Designing a nanobody against a Tsukamurella DUF304 domain-containing protein

The target protein, possibly a single domain of it: MSDLSWPAARIVGRTAIRGYLELGDSHLRFRPAGLAAKMQGAPFAVQLRHLAGAGVVETTGLLRRGKHRLCVTLGDASEQVFDVSRPDEVAAAIRERIPGGAA

The starting binder, a nanobody: QVQLQESGGGLVQPGGSLRLSCAASGSTSSINLIGWYRQVPGKERELVATITRGGITNFADSARGRFTISRGNAKNTVYLQMNNLKPEDTAVYYCWSFTWSKYMSSTWGQGTQVTVSS

Here is the predicted structure of the unmutated complex.
Amino acid sequence: MSDLSWPAARIVGRTAIRGYLELGDSHLRFRPAGLAAKMQGAPFAVQLRHLAGAGVVETTGLLRRGKHRLCVTLGDASEQVFDVSRPDEVAAAIRERIPGGAA
Amino acid sequence: QVQLQESGGGLVQPGGSLRLSCAASGSTSSINLIGWYRQVPGKERELVATITRGGITNFADSARGRFTISRGNAKNTVYLQMNNLKPEDTAVYYCWSFTWSKYMSSTWGQGTQVTVSS
Repeated sequence: MSDLSWPAARIVGRTAIRGYLELGDSHLRFRPAGLAAKMQGAPFAVQLRHLAGAGVVETTGLLRRGKHRLCVTLGDASEQVFDVSRPDEVAAAIRERIPGGAA
Repeated sequence: QVQLQESGGGLVQPGGSLRLSCAASGSTSSINLIGWYRQVPGKERELVATITRGGITNFADSARGRFTISRGNAKNTVYLQMNNLKPEDTAVYYCWSFTWSKYMSSTWGQGTQVTVSS
């Protein structure tokens, strides 16, 4: 399958770190844009077989506005949250590539 | 919603074994992750083991090598096999599940006591 890439912000605490979310055949990766973002320790990579699921959550965004964001849940129950356009479509693409399926 | 019912706790000597069961009912097809946490009085609940829908397992360091997690044939029951038990394993064990239906949510069982003592 072709690799997919979306502009995204990885949400770490109250910080949004801009970059690209990349979906390959075996991994989901976040690649921060710019040197300063990379130095903040924002890169993320996980094998798809270690994901439990992906979906859309509502979170408080900047200025306390509600936002629909992509949430990825790992097999250790931890979560990664991303601000992307059309998070429902991104979540569906990720779920489709998880071995053994995801809800 | 999902309901979880634990069983199999009890008193056991150090070095012994117990098998905990968690029966899930309700909207079980939406369970993404299921597993076990434990809690010692005065401390926060800690992850023990999880299993994904695809069968990938994860264990806390304290459980690795001694505990295994599996699903039953009907897939609505999850087992925690605990071997070589130590007094430090004494805790209330909670079945826990993570579901993705309309919203992300988690569900806890009521807990089952495990006591490891001479």

The site spans target strand residues A52 to V57, H68, T73, A77 and E79, loop residues including G75, D76 and G101, and helix residues R49, H50 and R95. Numbering is sequential along each chain, with no antibody scheme, and substitutions are always in the binder. All structures and binding effects here are computed, not measured.

1. What does T50I/I56Q, in CDR2, do to the starting design? Result: predicted binding is greatly reduced. Originally, binder T50 hydrogen-bonds to the target's G75 backbone and binder I56 rests against target R49. Isoleucine lacks threonine's hydroxyl, which may matter, but the variant cannot be placed reliably and neither substitution is tested alone.

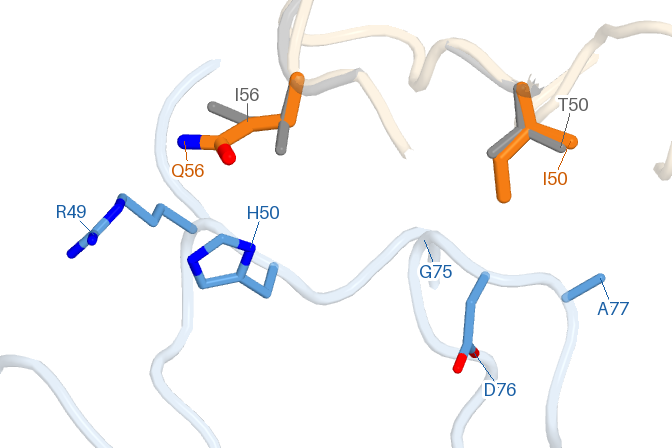
T50I/I56Q laid onto the earlier design's pose near target R49 and G75, with old side chains gray, new ones orange and target residues blue. Here and below, any dashes link polar atoms that lie close in one sampled model; the description keeps to bonds found in a majority of the models.

2. How does M104T, in CDR3, fare? Result: the modelled interface deteriorates. Methionine lies against target V57, C71 and E79, whereas threonine reaches only V57. The shorter side chain probably gives up useful packing with nothing here to compensate.

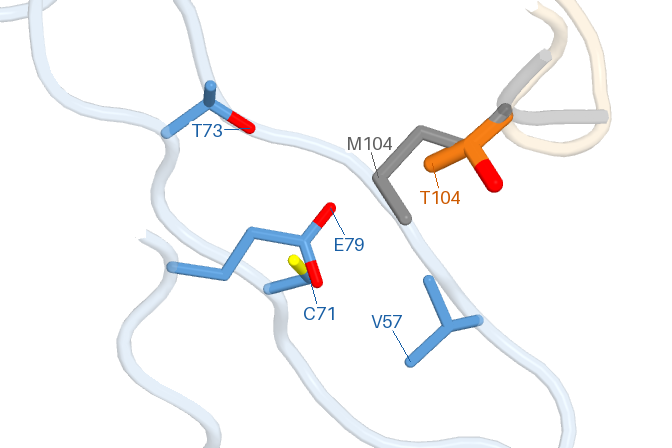
M104T beside target V57, C71 and E79.

3. What follows from N58T, in CDR2? Result: predicted binding is essentially unchanged, and the starting design stays. Threonine keeps asparagine's contact with target D76 but loses G75, while binder W100 gains a hydrogen bond to the target's A54 backbone. These changes may offset each other.

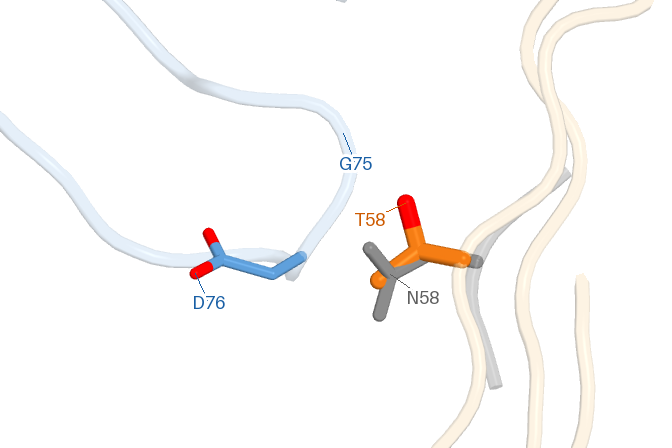
N58T beside target G75 and D76.

4. What happens with F98V, in CDR3? Result: predicted binding is improved, and this becomes the best design so far. Valine only grazes target T73, which phenylalanine lay against. Binder W100 moves from target A54 and V56 to R95, binder Y103 gains target V56, and binder M104 trades target V57 for A54. The smaller residue may let the loop settle more favorably.

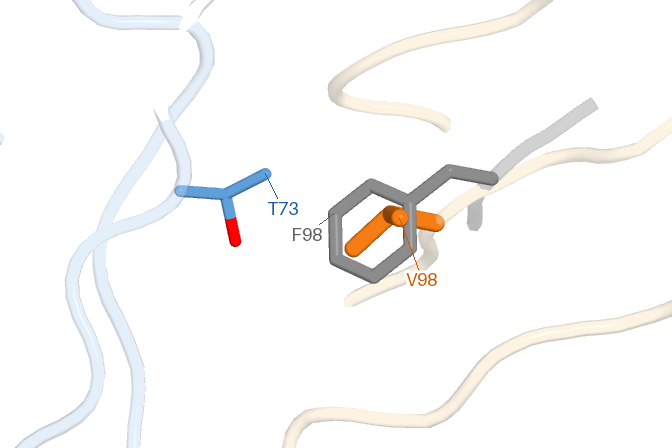
F98V beside target T73.

5. What is the effect of N32D/I56V, in CDR1 and CDR2? Result: the pair is predicted to stabilize the complex and is carried forward. Aspartate keeps asparagine's contact with target G53, adds A52 and forms a salt bridge with R95. Binder position 56 only brushes target R49 and H50 either way. The new charge pair is the likelier explanation, though this variant cannot separate the two substitutions.

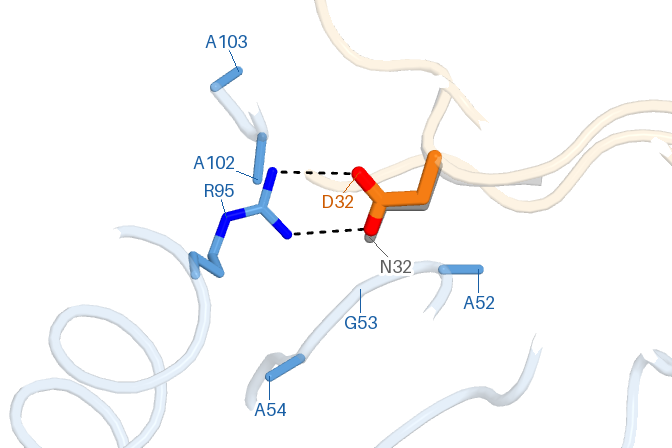
N32D beside target A52, G53 and R95.

6. How does R53L/Y103F, in CDR2 and CDR3, compare? Result: this variant is a poorer predicted binder. Leucine removes a positive charge near target R95 and still touches G101, but loses arginine's hydrogen bond to the G101 backbone. Phenylalanine keeps contact with target V56 and H68 and adds V57, yet loses tyrosine's hydrogen bond to H68. Either missing bond could contribute.

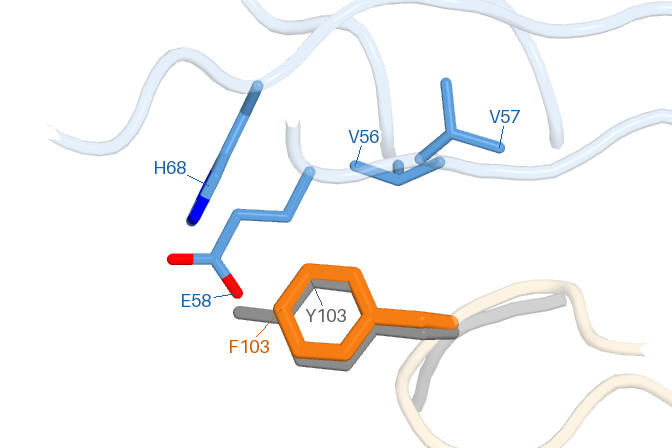
Y103F beside target V56, V57 and H68.

7. What about Y103K? Result: predicted binding is reduced. Tyrosine's ring sits against target V56 and H68 and hydrogen-bonds to the latter, while lysine scarcely reaches V56. Binder D32 and M104 also lose some packing, although binder W100 gains some. A flexible, charged chain seems a poor replacement for the broad ring.

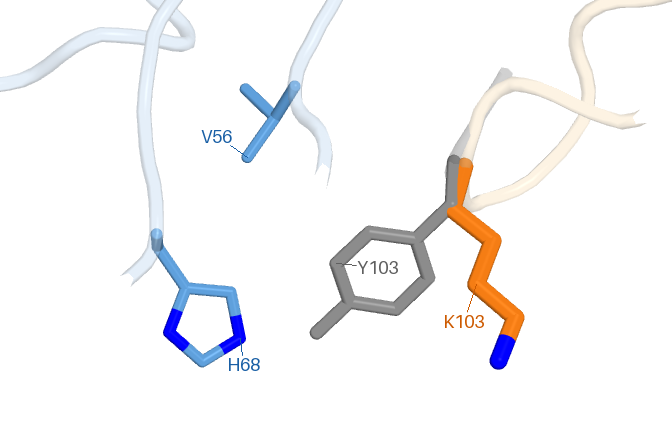
Y103K beside target V56 and H68.

8. What does R53P do? Result: the modelled interface deteriorates sharply. Arginine's hydrogen bond and packing with target G101 give way to glancing contacts with A52, G100 and G101. Proline cannot donate a hydrogen bond, and its rigid ring may also distort CDR2.

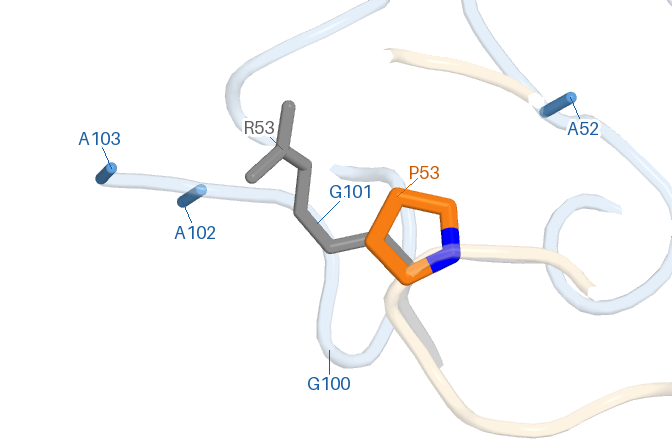
R53P beside target A52, G100 and G101.

9. How does W96F/M104T, within CDR3, fare? Result: the pair is predicted to destabilize the complex. Either aromatic ring at binder position 96 meets target A77. Threonine retains the backbone-to-backbone hydrogen bond with target V56 but loses methionine's packing against A54, G55 and C71. That echoes variant 2, although the smaller ring may also carry a cost.

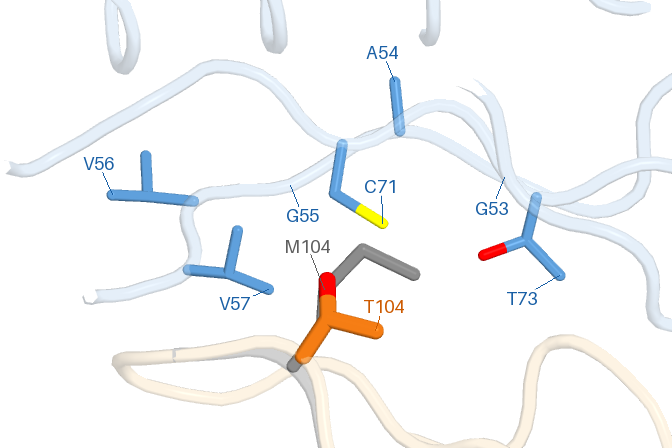
M104T beside target A54, G55, V56 and C71.

10. What follows from T99V/M104T/S106K, also within CDR3? Result: the modelled interface improves, and all three substitutions join the best design so far. Lysine forms a salt bridge with target E79, where serine had no lasting contact. Threonine again sheds methionine's packing but keeps the backbone bond, binder position 99 has no consistent partner before or after, and binder V98 gains contact with target T73. The salt bridge plausibly outweighs the lost packing, but its share is not isolated.

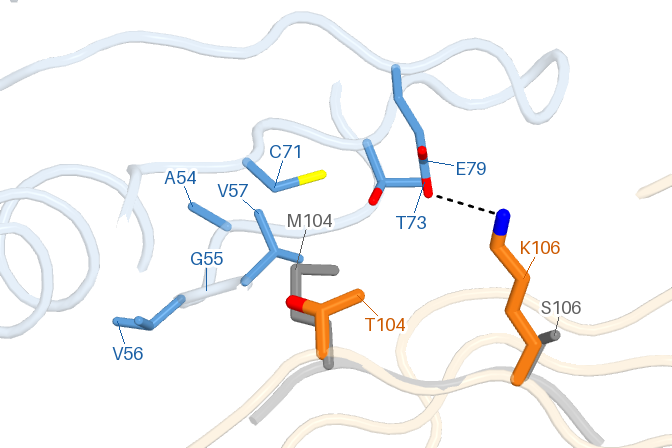
M104T/S106K beside target V56, C71 and E79.

11. What happens with D32N/V56Q/Y103I, which alters every CDR? Result: predicted binding is greatly reduced. Asparagine loses the salt bridge to target R95 and only skims A52 and G53, while binder R53 loses packing against target G101. Glutamine remains peripheral, and isoleucine, like tyrosine, contacts target V56 and H68. The contacts point toward binder position 32, without excluding the others.

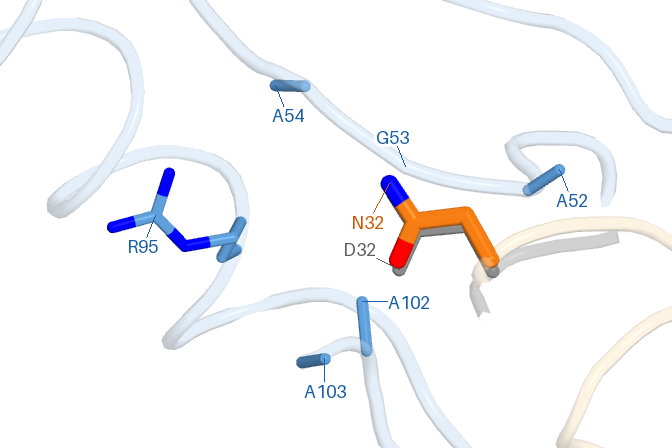
D32N, as part of the triple variant, beside target A52, G53 and R95.

12. What does D32N do alone? Result: the variant is a far poorer predicted binder. Asparagine keeps target G53 but loses A52 and the R95 salt bridge, and binder R53 again loses packing against target G101. Because asparagine and aspartate are nearly the same size, the negative charge is probably what matters.

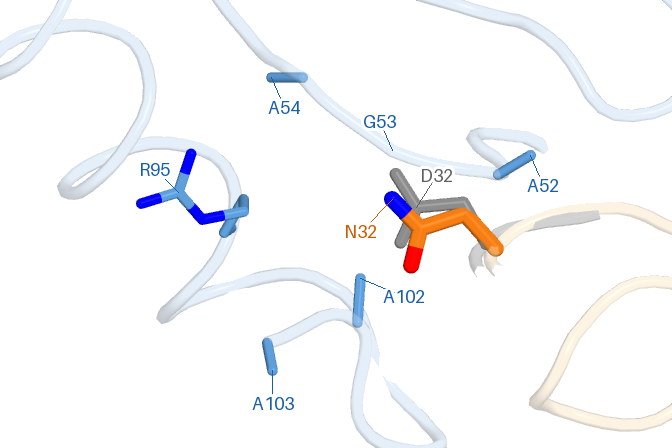
D32N beside target A52, G53 and R95.

13. How does T104H compare? Result: it is predicted to destabilize the complex severely. Histidine keeps the backbone bond with target V56, touches V57 and hydrogen-bonds to T73, while binder V98 loses its contact with target T73. The contacts do not readily explain so large a drop, and show that added interactions need not help.

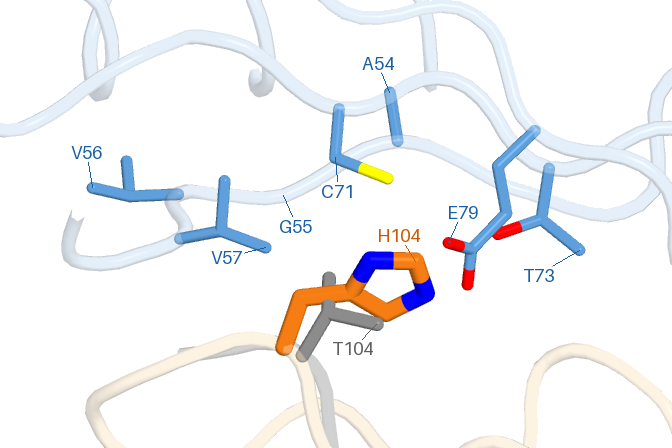
T104H beside target V56, V57 and T73.

14. What is the effect of D32Y? Result: predicted binding is reduced. Tyrosine lies against target A52 but gives up G53 and the salt bridge with R95, and binder V98 loses target T73. A large neutral ring apparently cannot make up for the missing charge.

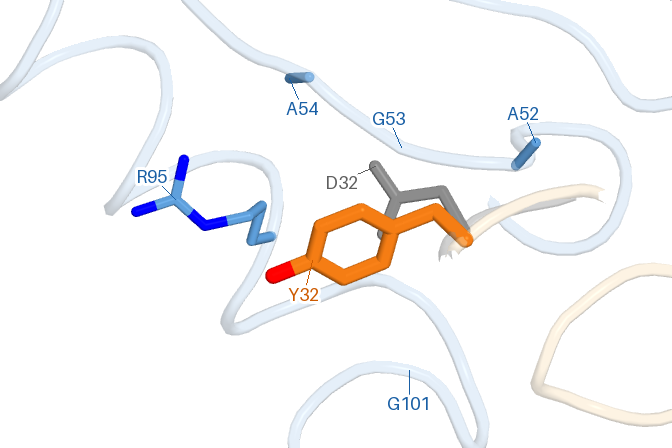
D32Y beside target A52, G53 and R95.

15. What about D32H/R53T? Result: the modelled interface deteriorates greatly. Histidine retains only target G53, losing A52 and the R95 salt bridge. Threonine still hydrogen-bonds to the target's G101 backbone but lacks arginine's packing there. Any relief from removing a positive charge near target R95 seems too small to cover these losses.

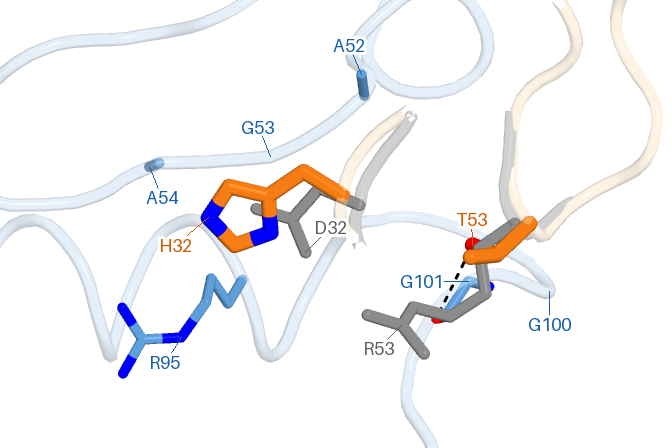
D32H/R53T beside target G53, R95 and G101.

16. How does D32H/W100E/K106R fare? Result: this is a much poorer predicted binder. Histidine again forfeits the salt bridge with target R95. Glutamate loses tryptophan's packing against that same arginine and only grazes target A54 and G55. Binder R106 preserves the bridge to target E79, so the two losses at R95 are the likelier cause.

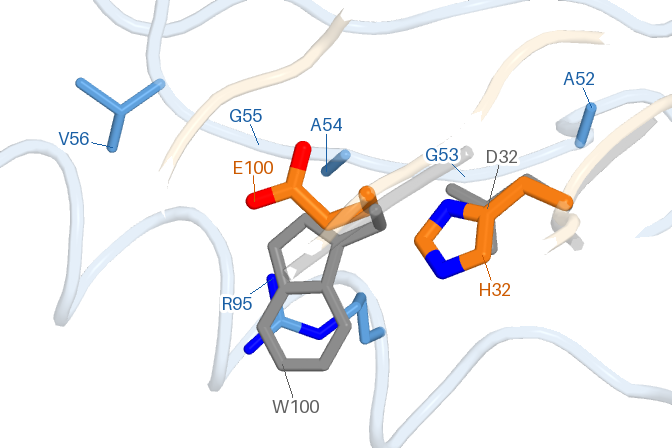
D32H/W100E beside target G53, A54, G55 and R95.

17. What does V56I, in CDR2, do? Result: predicted binding is about the same, and valine is kept. Both side chains make only faint contact with target R49 and H50. This suggests that the gain in variant 5 comes mainly from N32D.

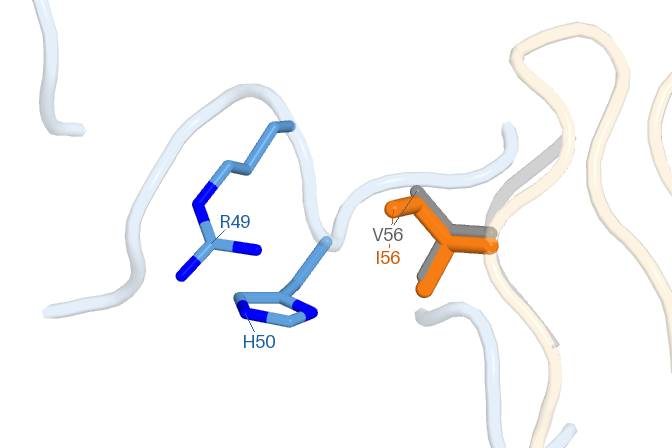
V56I beside target R49 and H50.

18. What happens with T104S? Result: predicted binding is sharply reduced. Serine loses the backbone hydrogen bond and hardly touches target V56. Binder D32 loses packing against target A52 and G53, binder T52 loses target A52, and binder W100 gains target G53 to G55. Threonine's branched side chain favors an extended backbone, so removing its methyl group may loosen the pairing with the target strand.

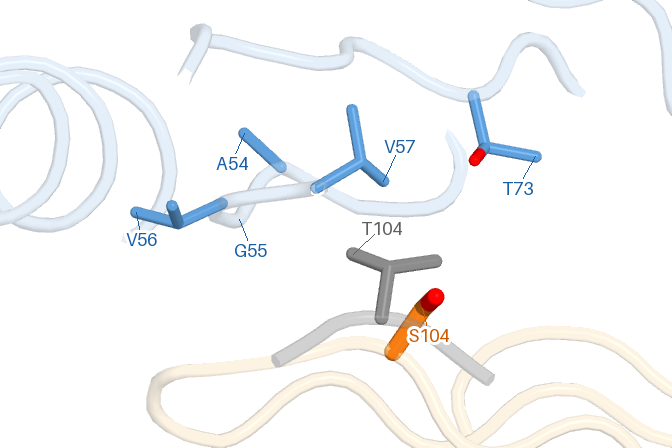
T104S beside target G55, V56 and V57.

The best design overall is variant 10, a far better predicted binder than the start, with a confidently modelled interface. It carries N32D/I56V/F98V/T99V/M104T/S106K.

Its sequence: QVQLQESGGGLVQPGGSLRLSCAASGSTSSIDLIGWYRQVPGKERELVATITRGGVTNFADSARGRFTISRGNAKNTVYLQMNNLKPEDTAVYYCWSVVWSKYTSKTWGQGTQVTVSS

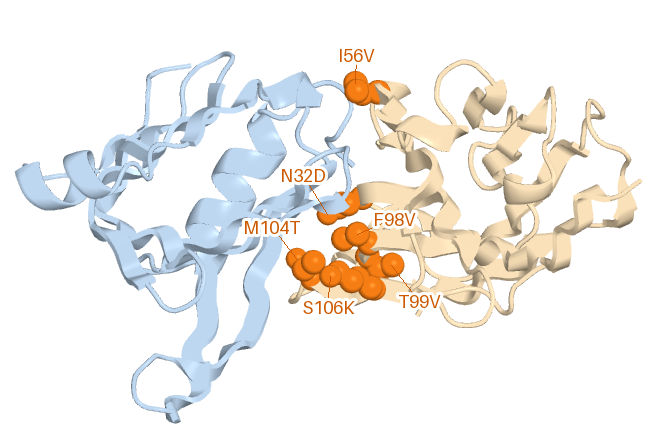
The final complex, with the target pale blue, the binder pale orange and side chains that differ from the start as orange spheres.

The predictions favor a binder that meets the target's charges and pairs with its exposed backbone. The clearest preference is aspartate at binder position 32, facing target R95. Lysine at binder position 106 complements target E79, though its benefit appears only alongside other substitutions. Binder position 104 should preserve the backbone bond to target V56: in the final setting threonine does far better than serine or histidine, although on its own it does worse than the original methionine.

Around these, the models favor valine over phenylalanine at binder position 98, and retain binder Y103 against target V56 and H68, binder W100 against target R95, and binder R53 at target G101. Binder T50 and N58 supply hydrogen bonds to the target's G75 backbone, while the hydrophobic binder residues L33, L47 and W96 cover target A77. Binder position 56 accepts valine or isoleucine. The binder changes that the predictions most clearly disfavor are removing the charge at 32, proline at 53, lysine at 103, and serine or histidine at 104.